# Designing a minibinder against a DUF4911 domain-containing protein from Sporomusaceae

Target: MSRRYKGTSRFANTARKYEQDSNDIDIKLKACDINLFIRLLEGYENIVMIIPLEPKEGLVKLRPSPDTGDDVREILKTLPIEFEILG

Starting binder: SEYLRLLKIAKEVAEEILRMVKEGREPSNEVRRAFAHVKIKIYAYDRAFVEEMFDFRDKFKEYMRSGNREEAIRVTERIIKRIEELIREEQ

Computed backbone of the complex, before any changes:
Amino acid sequence: MSRRYKGTSRFANTARKYEQDSNDIDIKLKACDINLFIRLLEGYENIVMIIPLEPKEGLVKLRPSPDTGDDVREILKTLPIEFEILG
Amino acid sequence: SEYLRLLKIAKEVAEEILRMVKEGREPSNEVRRAFAHVKIKIYAYDRAFVEEMFDFRDKFKEYMRSGNREEAIRVTERIIKRIEELIREEQ
């Protein structure tokens, strides 16, 4: 990956594409785990939108409904996958 | 065992899905979340079965979208039978 280049620019550009929501949860995990992460969360599509920002880099945005953010955060605690919630 | 407990919950939820579909209804949001939740927990014990649960979801969703209610019933009955087999093995 071109670092000057893809890391920082990728986040900035992706953030502009998706308007910021105060309840958004930005996730970083291993690229090899991203499909499983999405598959395990697909059953919750009624309370959270899953937005793959950069799947090859393990970057996913979770967008809860206005009142489901806490529920989504509790679900994340149950996942059998290592991931980081980005600031 | 915790796996046996989870399998019994998965069976209960799948049976509710079956009931709703036989009544001509879509599974409720509550039932869909319950199935998704138990699937996450089962992953710690039986990854191969979770792959079967993914396959069930894909087929069920497509059958319901395309109006193939009879096939949606069949795939739900199949996953229930698989859960019952796993319960027997675990006991």

Every structure and binding outcome here is a computed prediction, and none has been measured.

## I40F

The binder's I40, on helix 2, packs against target L40, Y44, T78 and L79. The short version for I40F: far worse predicted binding. No reliable pose emerges, perhaps because the rigid ring is too large for this hydrophobic pocket.

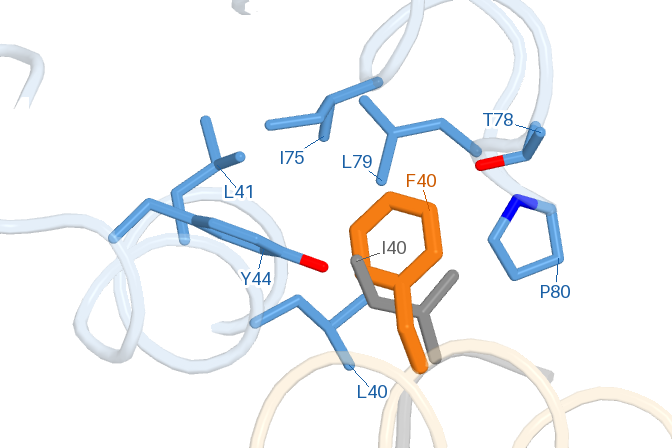
I40F near target L40, Y44, T78 and L79, with the old side chain gray, the new one orange and target residues blue. In every panel, a dashed line is a polar contact in that particular model; the text follows the consensus of the predictions, so the two can differ.

## A44T+R65G

Neither binder A44 (helix 2) nor R65 (helix 3) has a steady target contact. The pair is a predicted improvement on the starting design and is carried forward. T44 grazes target P80 while G65 makes no lasting contact, which neither explains the gain well nor shows which edit matters.

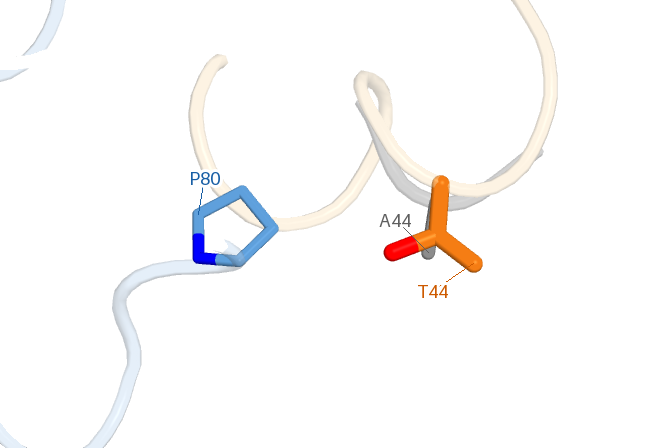
A44T beside target P80.

## F54W

Binder F54, on helix 3, packs against target L36, R39 and L40 and makes a backbone hydrogen bond with R39. Carrying F54W, the binder is expected to attach far less firmly. Tryptophan keeps the same partners, and binder Y43 gains packing on target L40. The contacts do not explain the loss, though the larger ring may fit awkwardly.

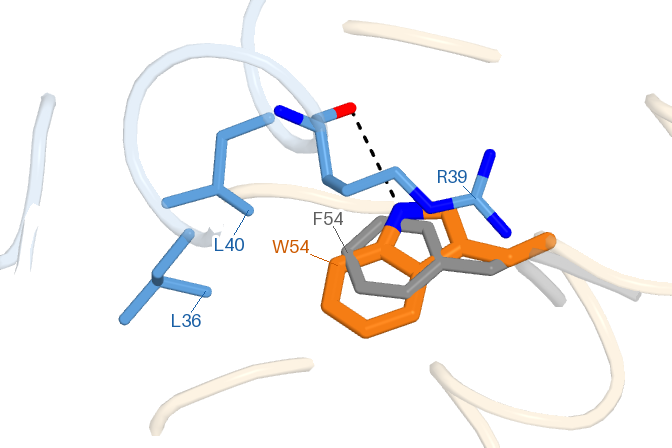
F54W beside target L36, R39 and L40.

## R57Y

Binder R57, on helix 3, forms salt bridges with target E42 and E45, packs on E42 and hydrogen-bonds to its backbone. R57Y seems to help predicted binding and joins the best design so far.

Y57 packs on E42 and hydrogen-bonds to E45. Binder K39 gains hydrogen bonds to the backbone of target R39 and L40, and binder R33 gains one to target N46. Meanwhile, binder I40 loses target Y44, and binder K61 loses its salt bridge to E45. Exposed salt bridges often contribute little, and removing a positive charge near target R39 may also help.

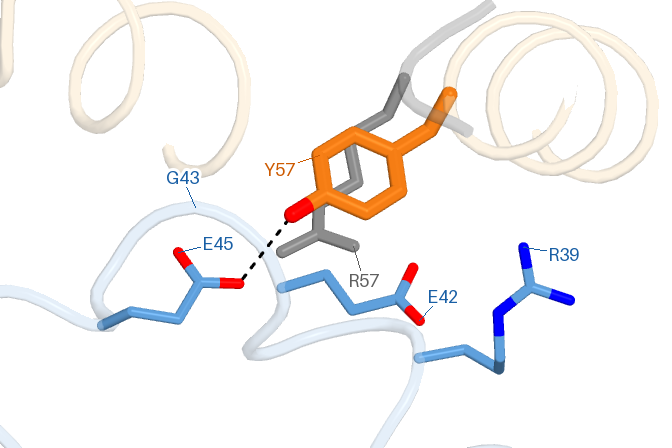
R57Y among target R39, E42, G43 and E45.

## K81R

Binder K81, on helix 4, has no steady target contact. With K81R in place, the target is engaged about as well in the model, and the edit is not kept. Arginine preserves the charge and also stays off the interface.

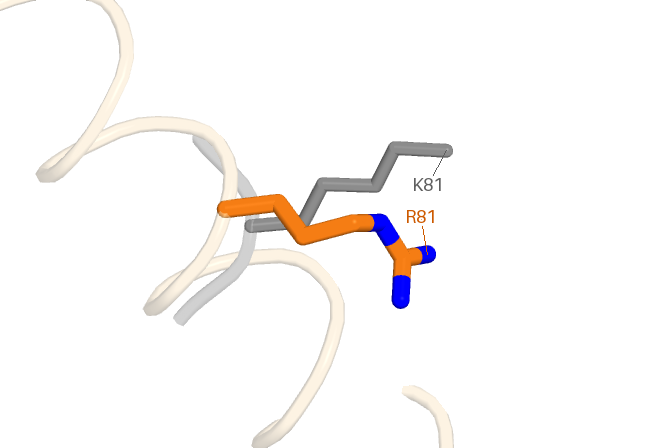
K81R, with no target residue close enough to draw.

## A36S+I40L+Y43F+F54Y

Binder A36 rests on target G43 and Y44, and I40 on L40, T78 and L79. Binder Y43 and F54 share target L36 and L40, also reaching P80 and R39 respectively. This mutant is predicted to bind far worse than the best design so far and has no dependable pose. Each edit looks conservative, but together they probably disturb the close fit of the core.

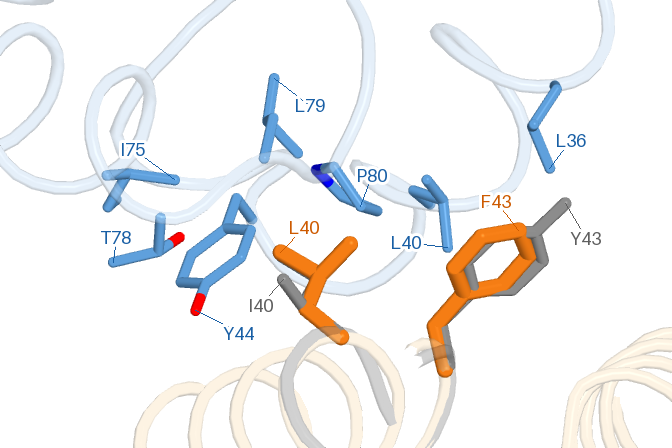
I40L and Y43F laid onto the earlier design's pose, near target L36, L40, T78, L79 and P80.

## I73A

Binder I73, on helix 4, makes no steady contact with the target. I73A brings essentially no predicted change and is left behind. Alanine makes no contact either, and this result says little about the binder's own stability.

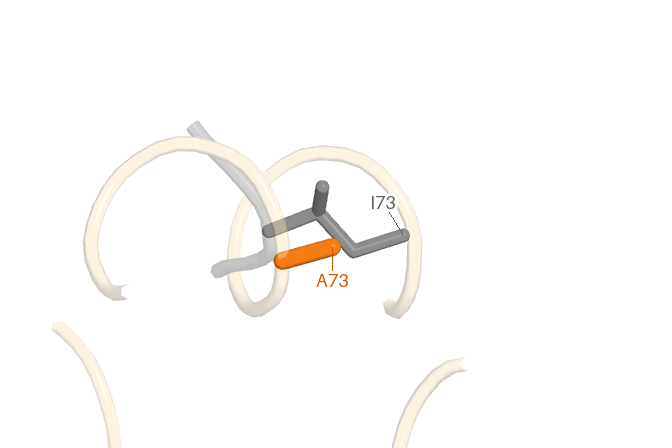
I73A, with no target residue within drawing range.

## R32E

Binder R32, on helix 2, only brushes target G43. Carrying R32E, the binder is predicted to hold much less firmly. Glutamate still brushes G43, but binder K39 loses its packing on target L40 and its hydrogen bonds to the backbone of R39 and L40. A negative charge near the target's acidic E42–E45 loop may shift the helix.

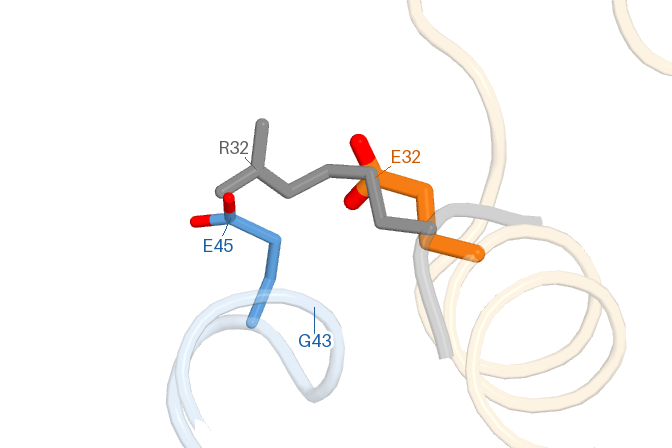
R32E near target G43 and E45.

## H37N+I40L

Binder H37 makes a backbone hydrogen bond with target Y44, while I40 packs on target L40, T78 and L79. The pair seems to hurt modelled binding badly. N37 adds packing and hydrogen bonding with Y44, binder L40 trades target T78 for Y44, and binder K39 loses its bond to the target's L40 backbone. Leucine's different branching may suit the pocket poorly, although neither edit is isolated.

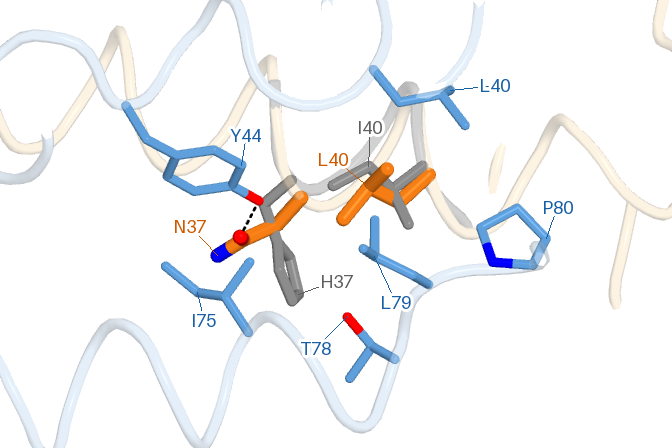
H37N and I40L near target L40, Y44, T78 and L79.

## F54W with Y57 present

Binder F54 still lies against target L36, R39 and L40, now with tyrosine at binder position 57. With F54W in place, predicted engagement is again far worse. W54 loses target L40, binder K39 loses its bond to that residue's backbone, and Y57 loses its bond to target E45. A loss in both backgrounds suggests that tryptophan is too bulky here.

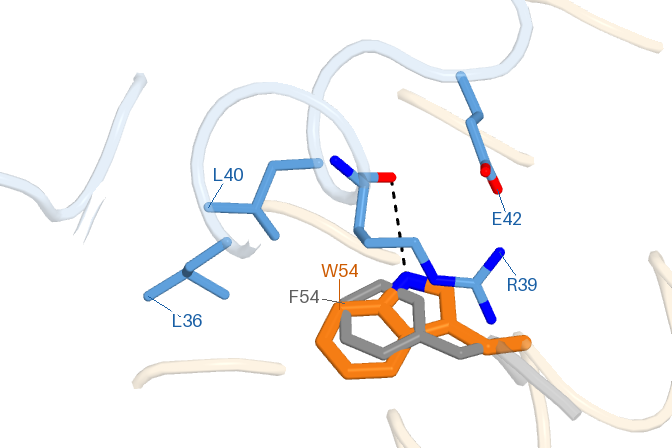
F54W beside target L36, R39, L40 and E42.

## Y43S

Binder Y43, on helix 2, covers target L36, L40 and P80. The short version for Y43S: the prediction is much weaker binding than for the best design so far. Serine barely reaches L40 and P80, and binder K39 loses its bond to the target's L40 backbone. This hydrophobic patch probably needs a broad side chain to bury it.

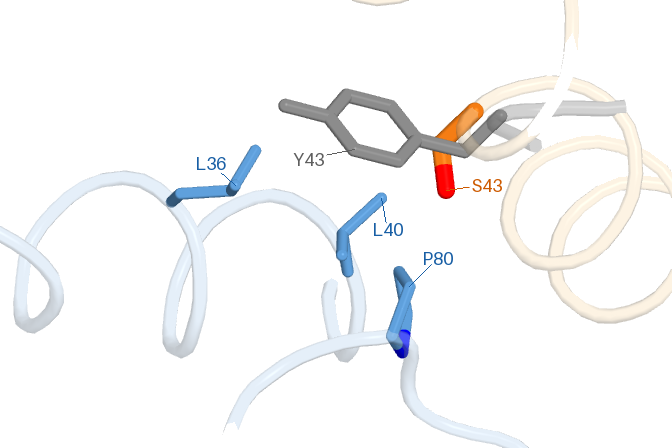
Y43S facing target L36, L40 and P80.

## N29T+H37W+K39Y+Y43L

Binder N29 touches target N46, H37 bonds with Y44, and Y43 covers L36, L40 and P80. Binder K39 packs on target L40 and hydrogen-bonds to the backbone of R39, L40 and E42. The mutant is a large predicted regression, with no convincing pose. Tyrosine cannot reproduce the way lysine's amino group serves several backbone carbonyls, but any of these edits could contribute.

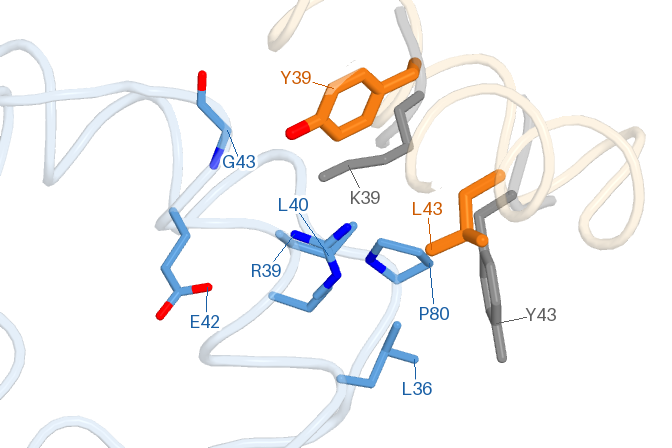
K39Y and Y43L near target L36, R39, L40, E42 and P80.

## A36P+I40T+V50T+Y57M

Binder A36 meets target G43 and Y44, I40 fills its pocket, V50 grazes target L40, and Y57 engages target E42 and E45. Carrying these edits, the binder is expected to attach far less firmly, and its placement is uncertain. Proline may distort helix 2, the threonines make a hydrophobic region more polar, and methionine lacks tyrosine's hydroxyl. Their effects cannot be separated.

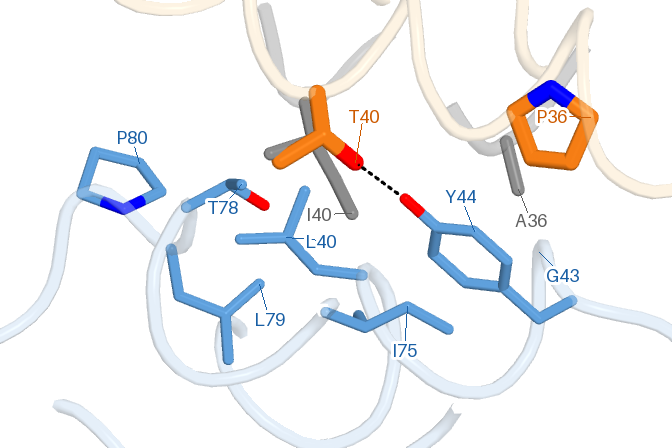
A36P and I40T near target L40, G43, Y44, T78 and L79.

## R33N+K39Y+I40W+F54V

Binder R33 packs on target Y44 and I47 and hydrogen-bonds to N46, while binder K39, I40 and F54 surround target L40. This combination seems very damaging to predicted binding and yields no trustworthy pose. W40 may crowd the pocket, as F40 probably does, while the other edits could give up packing and hydrogen bonds.

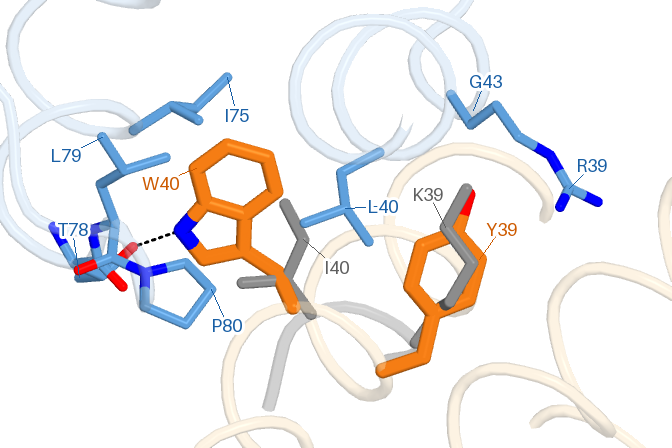
K39Y and I40W near target R39, L40, T78 and L79.

## R32Y+R33H+H37A+E71G

Binder R32 brushes target G43, R33 engages Y44, N46 and I47, and H37 bonds with Y44. Binder E71, on helix 4, has no steady contact. With these edits in place, the target is predicted to be engaged better, and all four are carried forward.

Y32 packs on target G43, H33 keeps arginine's contacts, A37 only grazes Y44, and G71 stays off the interface. Binder Y57 adds packing on target G43 and E45, while F54 loses its backbone bond with R39. Glycine leaves the target's backbone exposed, so flat rings may settle well there, though no single edit can be credited.

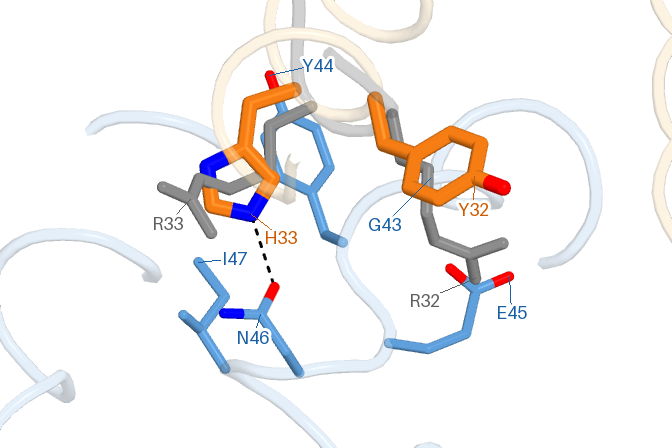
R32Y and R33H along target G43, Y44, E45, N46 and I47.

## N29Q

Binder N29, on helix 2, packs on target N46. The short version for N29Q: no real change is predicted, and it is not kept. The longer amide makes the same contact, suggesting some room at this edge.

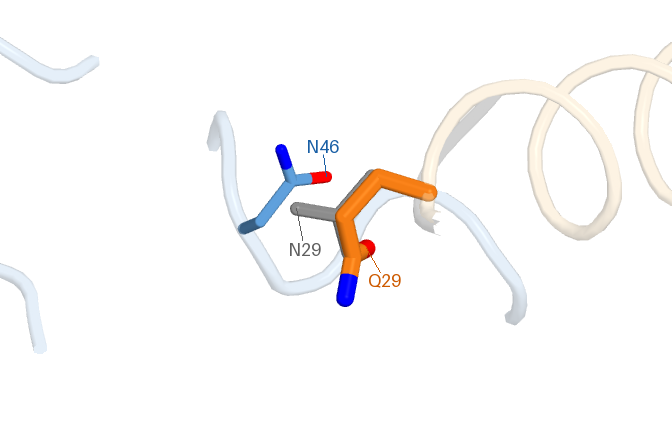
N29Q beside target N46.

## K39L+Y43L+F54A+D55F

Binder K39 bonds to the target's backbone, Y43 and F54 cover target L36 and L40, and D55 grazes target R39. The mutant is a large predicted step back from the best design so far.

L39 loses the hydrogen bonds, neither L43 nor A54 packs on target L40, and F55 still only grazes R39. Binder Y32, H33 and Y57 also lose contacts. New salt bridges, from binder R47 to target D33 and binder K61 to target E45, apparently cannot make up for the thinner core.

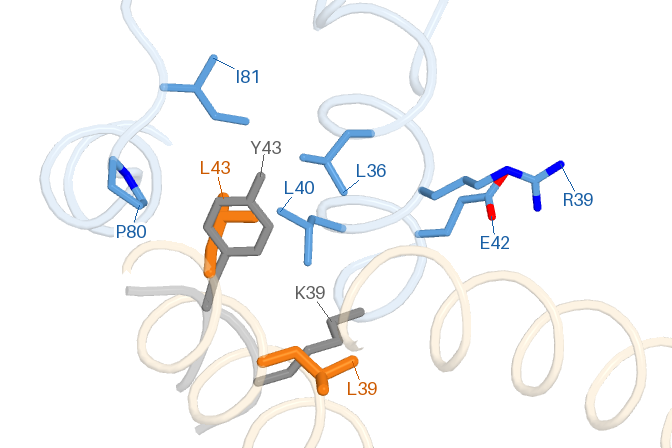
K39L and Y43L near target L36, R39, L40, E42, P80 and I81.

## I40L+V50A+D55E+Y57W

Binder I40 packs on target L40, T78 and L79, V50 and D55 graze L40 and R39 respectively, and Y57 lies along target E42, G43 and E45. Carrying these edits, the binder is predicted to attach much less firmly.

Leucine again misses target T78, W57 loses E45, and A50 and E55 make no steady contact. Binder T44 gains packing on target P80, but Y32 leaves G43 and K39 loses its bond to the target's L40 backbone. The damage may well be shared.

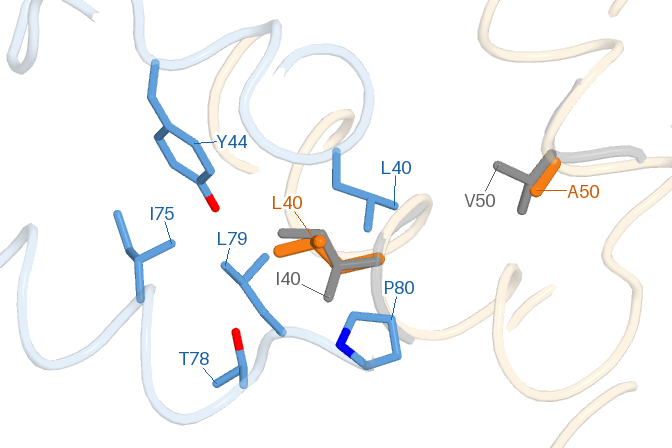
I40L and V50A near target L40, Y44, T78 and L79.

## The best design and what this target wants

The best design carries R32Y+R33H+H37A+A44T+R57Y+R65G+E71G. It is predicted to bind far better than the start, with a confidently modelled interface.

Final binder: SEYLRLLKIAKEVAEEILRMVKEGREPSNEVYHAFAAVKIKIYTYDRAFVEEMFDFYDKFKEYMGSGNREGAIRVTERIIKRIEELIREEQ

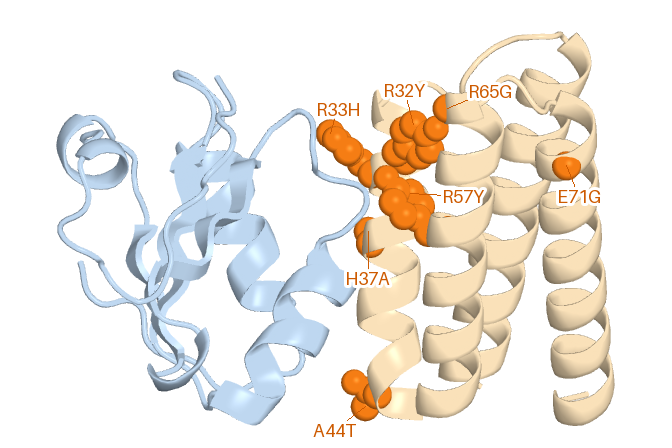
The final complex, with the target pale blue, the binder pale orange and side chains that differ from the start as orange spheres.

The predictions favor a closely fitted hydrophobic core around target L40. That means isoleucine at binder position 40, reaching target T78 and L79, and aromatic rings at binder Y43 and F54, covering target L36. Beside this core, they favor binder K39 bonding to the target's backbone, an arrangement that weakens in several poorer mutants.

Along the target's E42–I47 loop, they favor tyrosine at binder position 57 and, with less certain individual credit, Y32 and H33. Small A36 stays against target Y44, and binder D58 keeps a salt bridge with target R39.

They disfavor phenylalanine at binder position 40, tryptophan at 54, serine at 43 and glutamate at 32. Leucine at 40 is also suspect, though it appears only alongside other edits. Fit seems to matter more here than added bulk or extra salt bridges.